Design review of a nanobody against an HxlR family regulator

The target was a bacterial transcriptional regulator of the HxlR family, or possibly one domain of it. The site was mostly helical, with a few loop residues, and brought an early stretch of the chain together with another near its C-terminal end. All structures and outcomes described here were predicted by a structural model and have not been verified by experiment.

Target sequence: MATQQKSLCPINLALEVFGDRWSLLIVRDMMFAGKRHFREFLQSEEGISSNILTERLGKLVECGVLGKTDDPTHKQKAIYSLTPMGIDLLPVVTQIGIWGRKHTAATKASGAPAAALEKGGPPLQKKMRASLRKAHLGRADTA

Starting nanobody sequence: EVQLVESGGGVVQPGGSLRLSCVASRIDFDVLIMAWYRQTPGNQRDWLATILSDGSAVYADSVKGRFTVSRDNAKNTVYLQMNSLRPEDTALYYCRDFFGDYWGQGTLVTVSS

Folding the sequences together gives this model.
């Protein structure tokens, strides 16, 4: 019996988590648009279908990027939260945005958050990480 | 669901100043990236400025140096301070969370002599 091991390169392992078209857009919407519910994610400009969104949210919960809390009165209104693992994606989403702004058809308008994040650097990243921890983990942040 | 109410528009002479306000009804407002836009009849909305949760901002070239965006997270409010106004600044002004898909009614600014 051969164990077909996938590459253990950390880049490859990370792409198995978020290397599809939608996972980082969901994370972007949680980090920067405060989206927490299934219906909010469906409203994204990129137009994810409900079938794909269901599968992607399930995958992100299973791998530990997101947590899910059921609404006891409305099962379809489950609340999604970033975990500490998910919040650690902030620099990843930031660098993808910075790269996209510089190398693709992004306009000054569409790239404005990426430009601001690049200018603000590590001090801004620290503040945004603290805000995300407060919003998603319910912690008073001391970092 | 984000609801946004713009206010503070009016009639002003060229060279004048005006301050617009945008109140958002979101409990997690302080994580939102907010933006200002304007629209003239028959044209698409033009992006003006974006402001991050910590107050960092980026501006369109057409308004840089004349307009200043700021926010008060305790009041769920974003402001647009407009100085040195010109007739071409006449437009309907909107705010929105940057990645949102909702447009309010806007607030009208008229710059005329």
């Amino acid at each position: 019996m051969a164990t077909q091991q996938k590459s253990l390169c950390p880049i490859n392992l990370a792409l198995e988590v978020f290397g599809d078209r939608w996972s980082l857009l969901i994370v972007r919407d949680m980090m920067f648009a405060g989206k927490r519910h299934f219906r909010e994610f469906l409203q994204s400009e990129e137009g994810i279908s409900s079938n794909i969104l269901t599968e992607r949210l399930g995958k992100l919960v299973e791998c530990g990027v997101l947590g899910k809390t059921d609404d006891p009165t409305h099962k379809q209104k489950a609340i999604y939260s970033l975990t500490p693992m998910g919040i650690d994606l902030l620099p990843v989403v930031t660098q993808i945005g910075i790269w996209g702004r510089k190398h693709t058809a992004a306009t000054k308008a569409s790239g404005a958050p990426a430009a601001a994040l690049e200018k603000g650097g590590p001090p801004l990243q620290k503040k945004m990480r603290a805000s995300l921890r407060k919003a998603h983990l319910g912690r008073a942040d001391t970092a | 669901e984000v609801q946004l109410v713009e206010s503070g528009g009016g009639v002003v002479q060229p060279g004048g100043s005006l301050r617009l306000s945008c109140v958002a009804s979101r409990i997690d407002f302080d994580v939102l990236i907010m933006a200002w836009y304007r629209q003239t009849p028959g044209n698409q909305r033009d992006w003006l400025a974006t402001i991050l949760s910590d107050g960092s901002a980026v501006y369109a070239d057409s308004v840089k140096g004349r307009f200043t965006v700021s926010r008060d997270n305790a009041k769920n409010t974003v402001y647009l301070q407009m100085n040195s106004l010109r007739p071409e600044d006449t437009a309907l002004y909107y705010c929105r969370d940057f990645f949102g898909d909702y447009w309010g009614q806007g607030t009208l600014v008229t710059v005329s002599s």

Residues are numbered sequentially along each chain, not by an antibody scheme. At the start, the nanobody's CDR1 lay against the target's Phe32, Ala33, Gly34 and Ser131, its CDR2 ran along residues between Lys108 and Lys127, and its CDR3 reached Arg28, Phe32, Gln43, Ser110 and Pro113. Every mutation was made in the nanobody, and each variant was compared with its parent sequence, the best design up to that point.

The first variant changed phenylalanine 98 to leucine in CDR3, and relative to the parent sequence, predicted binding deteriorated sharply. The phenylalanine had rested against the target's Ser110 and Pro113, whereas the variant could not be placed reliably. Aromatic rings pair well with proline, and leucine may have lacked the flat face needed there.

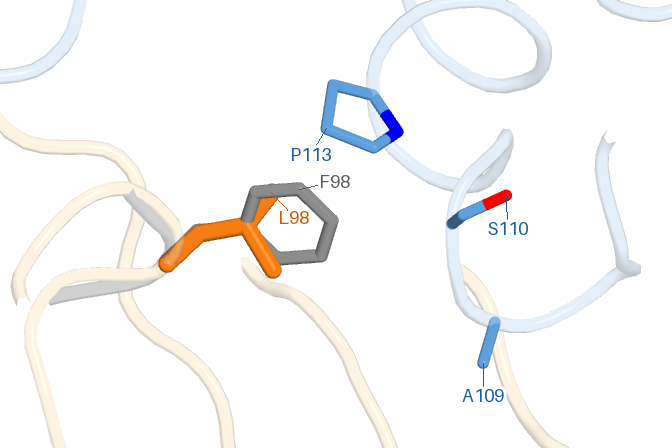
Phenylalanine 98 to leucine on the parent's pose, near target Ser110 and Pro113, with the old side chain gray, the new one orange and target residues blue. The close-ups each come from a single predicted structure, whose polar contacts are dashed; the text goes by what most predictions agree on, which may be fewer bonds.

For phenylalanine 98 to valine, predicted binding was far lower. This variant also found no dependable pose. Like leucine, valine is hydrophobic but smaller and without a ring, which suggested that hydrophobicity alone was not enough beside the target's Pro113.

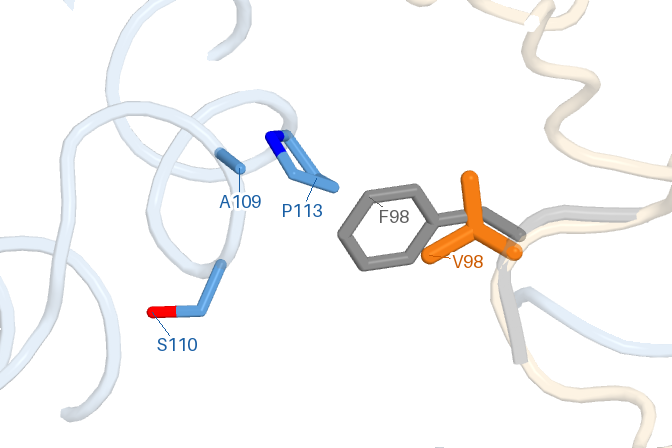
Phenylalanine 98 to valine on the parent's pose, near target Ala109, Ser110 and Pro113.

Modelling leucine 32 to isoleucine in CDR1 placed it far below the parent sequence. The leucine had touched the target's Ala33, and with its isomer the complex became uncertain. That contact did not explain so large an effect from so modest a change in shape.

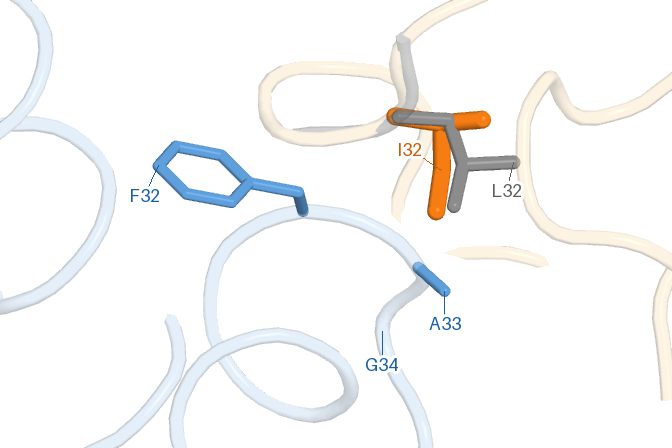
Leucine 32 to isoleucine on the parent's pose, near target Phe32, Ala33 and Gly34.

Combining isoleucine 33 to arginine in CDR1 with valine 58 to threonine in CDR2 was strongly unfavorable for predicted binding. Ile33 had sat against the target's Phe32 and Pro113, and Val58 against its Ala112 and Ala116. No credible pose remained. Both mutations brought polar groups to nonpolar surfaces, so either could have been responsible.

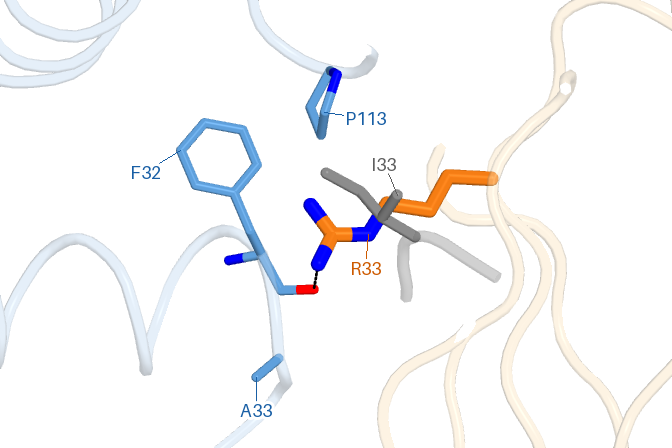
Isoleucine 33 to arginine, near target Phe32, Ala33 and Pro113.

With aspartate 28 to isoleucine in CDR1 and phenylalanine 99 to lysine in CDR3, predicted binding remained about the same. Ile28 settled against the target's Gly34, which the aspartate had only grazed. Lys99 gave up the ring's contacts with target Phe32 and Pro113 and formed a salt bridge to Glu45, but lay close to the like charge of Arg28. The nanobody's Phe98 shifted from target Ser110 toward Arg28 and Phe32. Gains and losses may have cancelled, and the parent was kept.

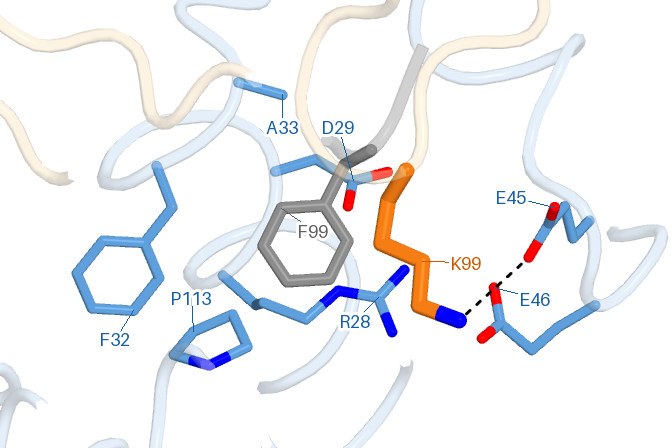
Phenylalanine 99 to lysine, near target Arg28, Phe32, Glu45 and Pro113.

For valine 31 to leucine in CDR1, predicted binding was higher. Valine had met only the target's Ser131, while leucine kept that contact and also reached Leu132. The longer side chain probably buried more nonpolar surface against this helix. This variant became the parent sequence.

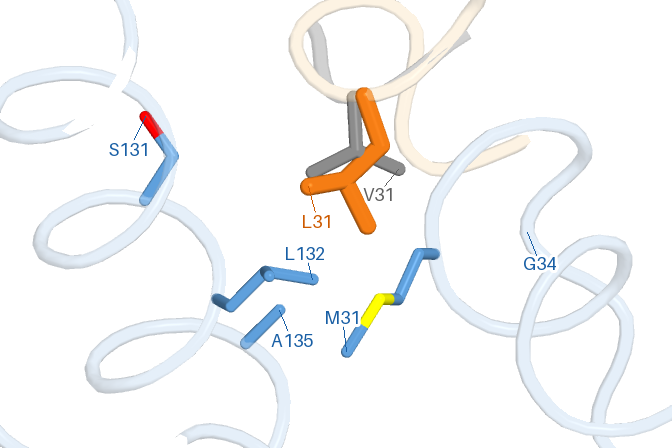
Valine 31 to leucine, near target Ser131, Leu132 and Ala135.

Modelling aspartate 101 to methionine in CDR3 put it well beneath the new parent. The aspartate had formed a salt bridge with the target's Lys35 and lain against Gln43, and the variant had no reliable placement. Methionine cannot form that ion pair and may have been poorly suited to such polar surroundings.

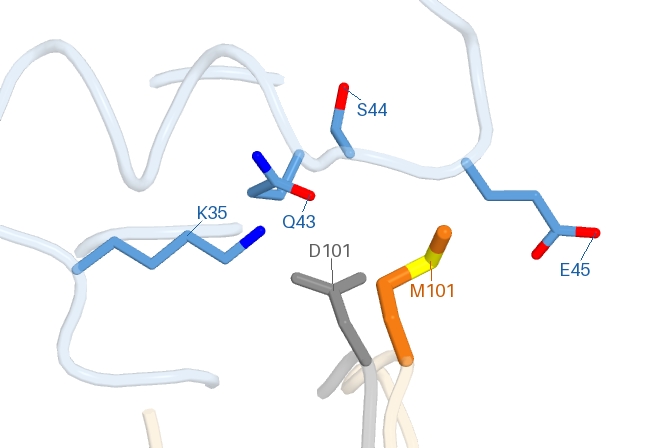
Aspartate 101 to methionine on the parent's pose, near target Lys35, Gln43 and Glu45.

The predicted effect of aspartate 54 to tryptophan in CDR2 was strongly favorable for binding. In the parent, the aspartate had touched only the target's Leu124. Tryptophan spread across Leu124, Lys127 and Met128, with hydrogen bonds to Ser131 and the Lys127 backbone. A broad ring bearing a polar NH plausibly suited this largely nonpolar patch with a hydroxyl at its edge. The nanobody's Ser56 also gained a hydrogen bond to the backbone of target Ala116, while its Asp101 lost hold of target Lys35 and Gln43. The mutation was carried forward alongside Leu31.

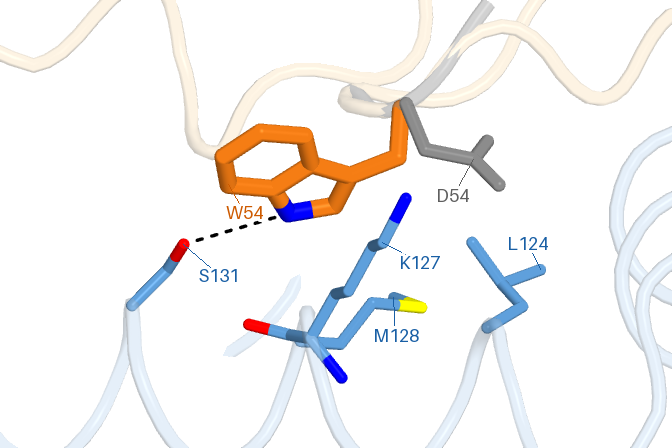
Aspartate 54 to tryptophan, near target Leu124, Lys127, Met128 and Ser131.

When arginine 26 to glutamine in CDR1 was paired with serine 53 to isoleucine in CDR2, predicted binding deteriorated severely. Arg26 had hydrogen bonded to the backbone of the target's Ala33 and Gly34, and Ser53 had scarcely reached its Met128. The variant could not be positioned with confidence. Glutamine may have been too short, or isoleucine too bulky, but the two were not tested apart.

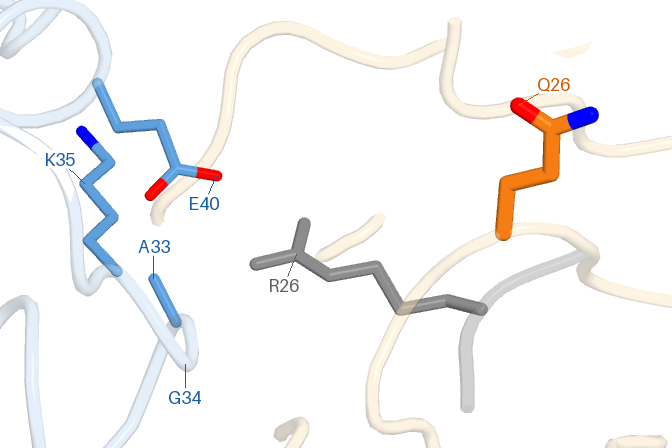
Arginine 26 to glutamine on the parent's pose, near target Ala33, Gly34 and Lys35.

For phenylalanine 99 to arginine, computed binding was much lower. The ring had lain against the target's Arg28, Phe32 and Pro113, whereas arginine touched only Ala33. The nanobody's Phe98 again moved toward target Arg28 and Phe32, and its Tyr102 lost a hydrogen bond to target Gln43. Unlike the earlier lysine, arginine had neither a salt bridge nor an accompanying mutation that might have offset the missing ring.

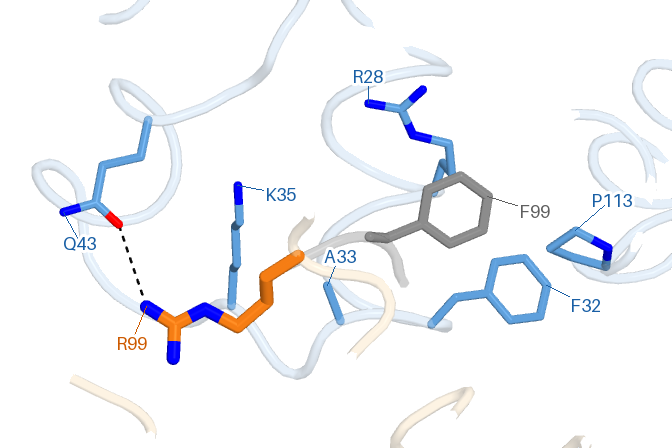
Phenylalanine 99 to arginine, near target Arg28, Phe32, Ala33 and Pro113.

Modelling aspartate 101 to phenylalanine placed it below the parent sequence. By then the aspartate had no steady partner, and the ring added contact with the target's Gln43. However, the nanobody's Trp54 lost its hydrogen bonds to target Lys127 and Ser131, and its Arg26 lost the one to Gly34. As with methionine, a large hydrophobic group here may have unsettled the wider interface.

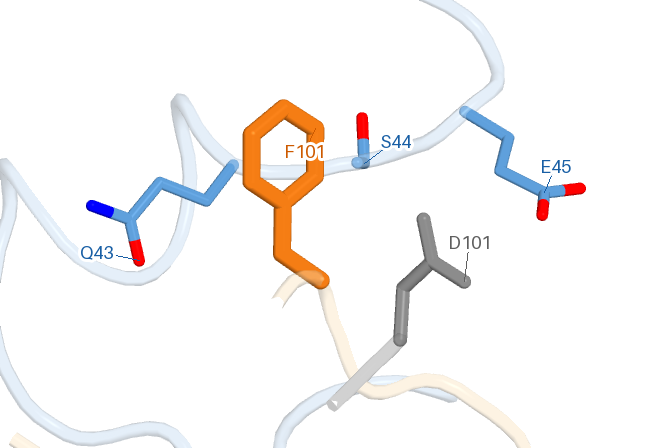
Aspartate 101 to phenylalanine, near target Gln43, Ser44 and Glu45.

Changing phenylalanine 99 to asparagine was highly unfavorable for predicted binding. Asparagine hydrogen bonded to the target's Asp29 but surrendered the contacts with Arg28, Phe32 and Pro113. The nanobody's Phe98 once more left target Ser110 for Arg28 and Phe32. A small polar group apparently could not make up for the surface the ring had covered.

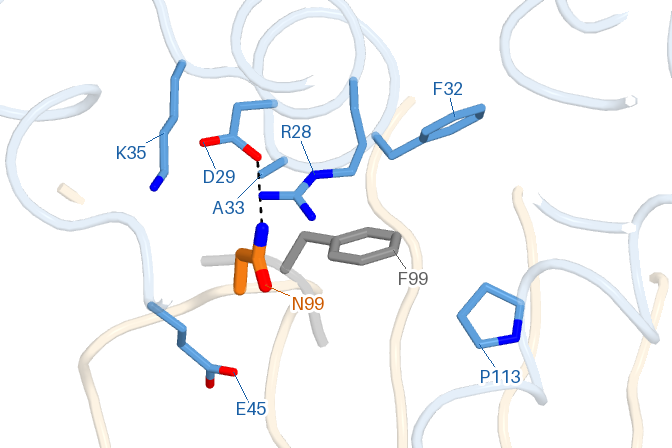
Phenylalanine 99 to asparagine, near target Arg28, Asp29, Phe32 and Pro113.

With serine 56 to aspartate in CDR2, predicted binding fell steeply. The serine had hydrogen bonded to the backbone of the target's Ala116, and the variant yielded no trustworthy pose. A carboxylate is larger than a hydroxyl and ordinarily cannot donate a hydrogen bond, so it probably fitted poorly against the helix backbone.

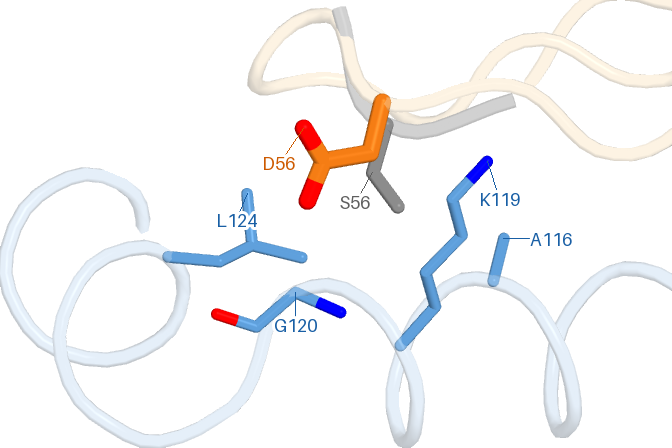
Serine 56 to aspartate on the parent's pose, near target Ala116, Lys119 and Gly120.

For serine 56 to arginine, expected binding was far lower. Arginine lay against the target's Ala116 and Gly120 without keeping the serine's hydrogen bond. The nanobody's Trp54 lost its hydrogen bonds too, and its Ala57 lost a backbone hydrogen bond to target Lys119. Since both charges fared badly, the position seemed to need a small, neutral side chain that let CDR2 sit close.

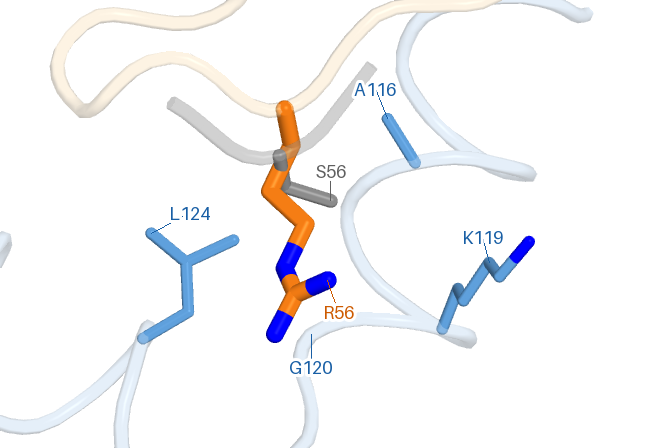
Serine 56 to arginine, near target Ala116, Lys119 and Gly120.

Modelling isoleucine 33 to lysine left it far below the parent sequence. The isoleucine's fit against the target's Phe32 and Pro113 gave way to an unresolved complex. Burying a charge on that nonpolar surface was the likely cost, which would also fit the earlier variant carrying arginine here.

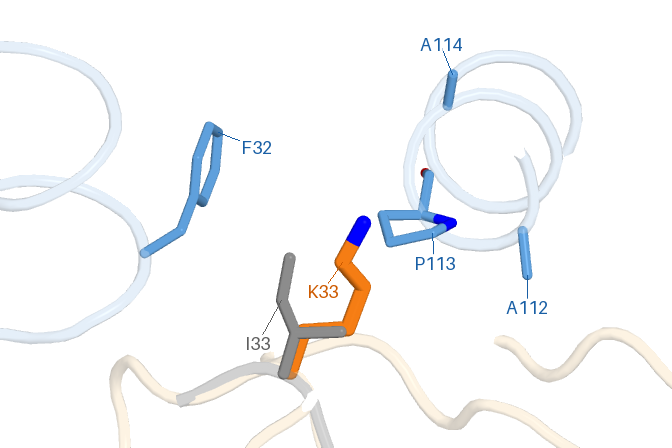
Isoleucine 33 to lysine on the parent's pose, near target Phe32, Ala112 and Pro113.

Together, leucine 32 to valine and phenylalanine 99 to tyrosine were favorable for predicted binding. Val32 kept the contact with the target's Ala33. Tyr99 preserved the ring contacts with target Arg28, Phe32 and Pro113 and added a hydrogen bond from its own backbone to Lys35. Neither mutation could be credited alone, and the contacts did not show why valine was accepted where isoleucine had not been. Both passed into the parent sequence.

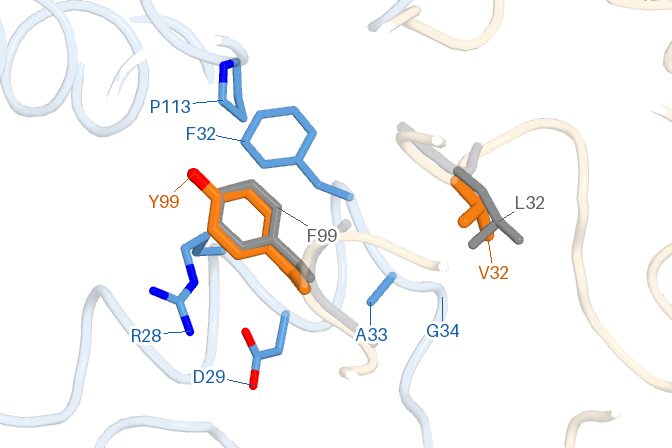
Phenylalanine 99 to tyrosine and leucine 32 to valine, near target Arg28, Phe32, Ala33 and Pro113.

On reverting tryptophan 54 to aspartate, predicted binding deteriorated. Aspartate retained only the target's Leu124, losing Lys127, Met128 and the hydrogen bond to Ser131. The nanobody's Ser56 and Ala57 also lost their hydrogen bonds to target Ala116 and Lys119, suggesting that tryptophan helped to seat the whole loop.

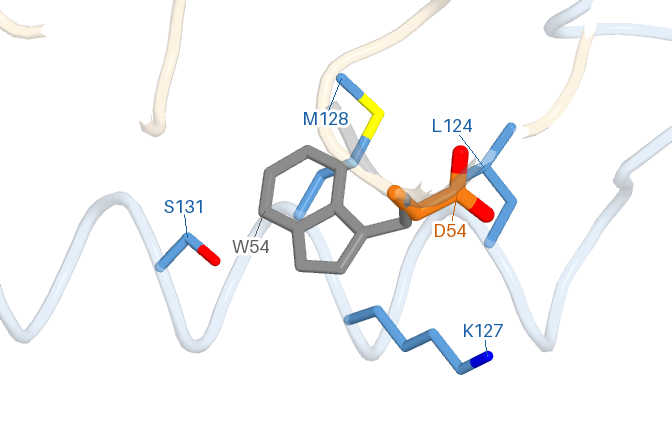
Tryptophan 54 to aspartate, near target Leu124, Lys127, Met128 and Ser131.

For aspartate 97 to isoleucine in CDR3, predicted binding was roughly steady. Isoleucine rested on the target's Ala33, which the aspartate had only brushed, and the nanobody's Leu31 and Leu52 gained contact with target Ala135 and Leu124, respectively. Its Thr50, however, left target Pro113, and its Tyr102 lost the hydrogen bond to Gln43. The exchange appeared about even, and the mutation was not kept.

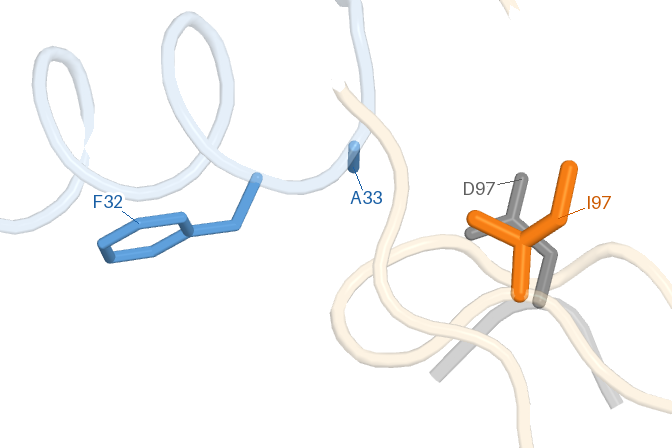
Aspartate 97 to isoleucine, near target Phe32 and Ala33.

The best design overall carried valine 31 to leucine, leucine 32 to valine, aspartate 54 to tryptophan and phenylalanine 99 to tyrosine. It had a confidently modelled interface and was predicted to bind far better than the starting nanobody.

Final nanobody sequence: EVQLVESGGGVVQPGGSLRLSCVASRIDFDLVIMAWYRQTPGNQRDWLATILSWGSAVYADSVKGRFTVSRDNAKNTVYLQMNSLRPEDTALYYCRDFYGDYWGQGTLVTVSS

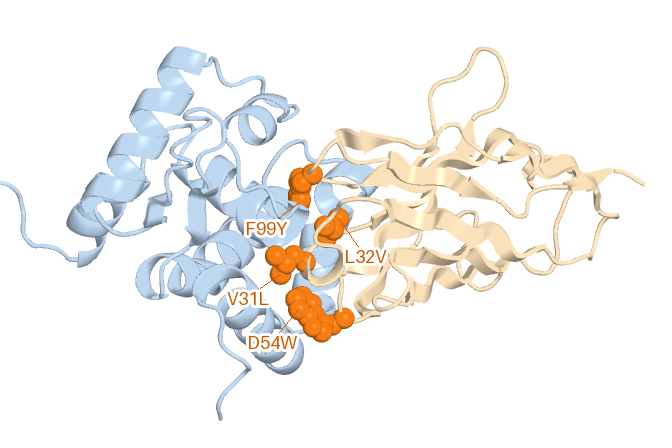
The whole final complex, with the target pale blue, the nanobody pale orange and side chains that differ from the start as orange spheres.

The predictions favored a binder that covered the target's Phe32 and Pro113 with nonpolar side chains: isoleucine at nanobody position 33, phenylalanine at 98 and an aromatic ring at 99. Along the target's helical surface from Leu124 to Leu132, they favored tryptophan at 54, the source of the largest gain, and leucine at 31. Between these patches, a small hydrogen bonding serine at 56 suited the backbone of target Ala116. The framework's Trp47 and Asp61 both engaged target Lys108, but were never varied.

The predictions argued against positive charge at nanobody position 33, either charge at 56, smaller aliphatic residues at 98 and large hydrophobic ones at 101. They also discouraged giving up the ring at 99, where lysine only broke even alongside another mutation. Position 32 accepted leucine, or valine in the company of Tyr99, but not isoleucine. In general, they favored extending nonpolar contact while leaving the neighboring hydrogen bonds intact.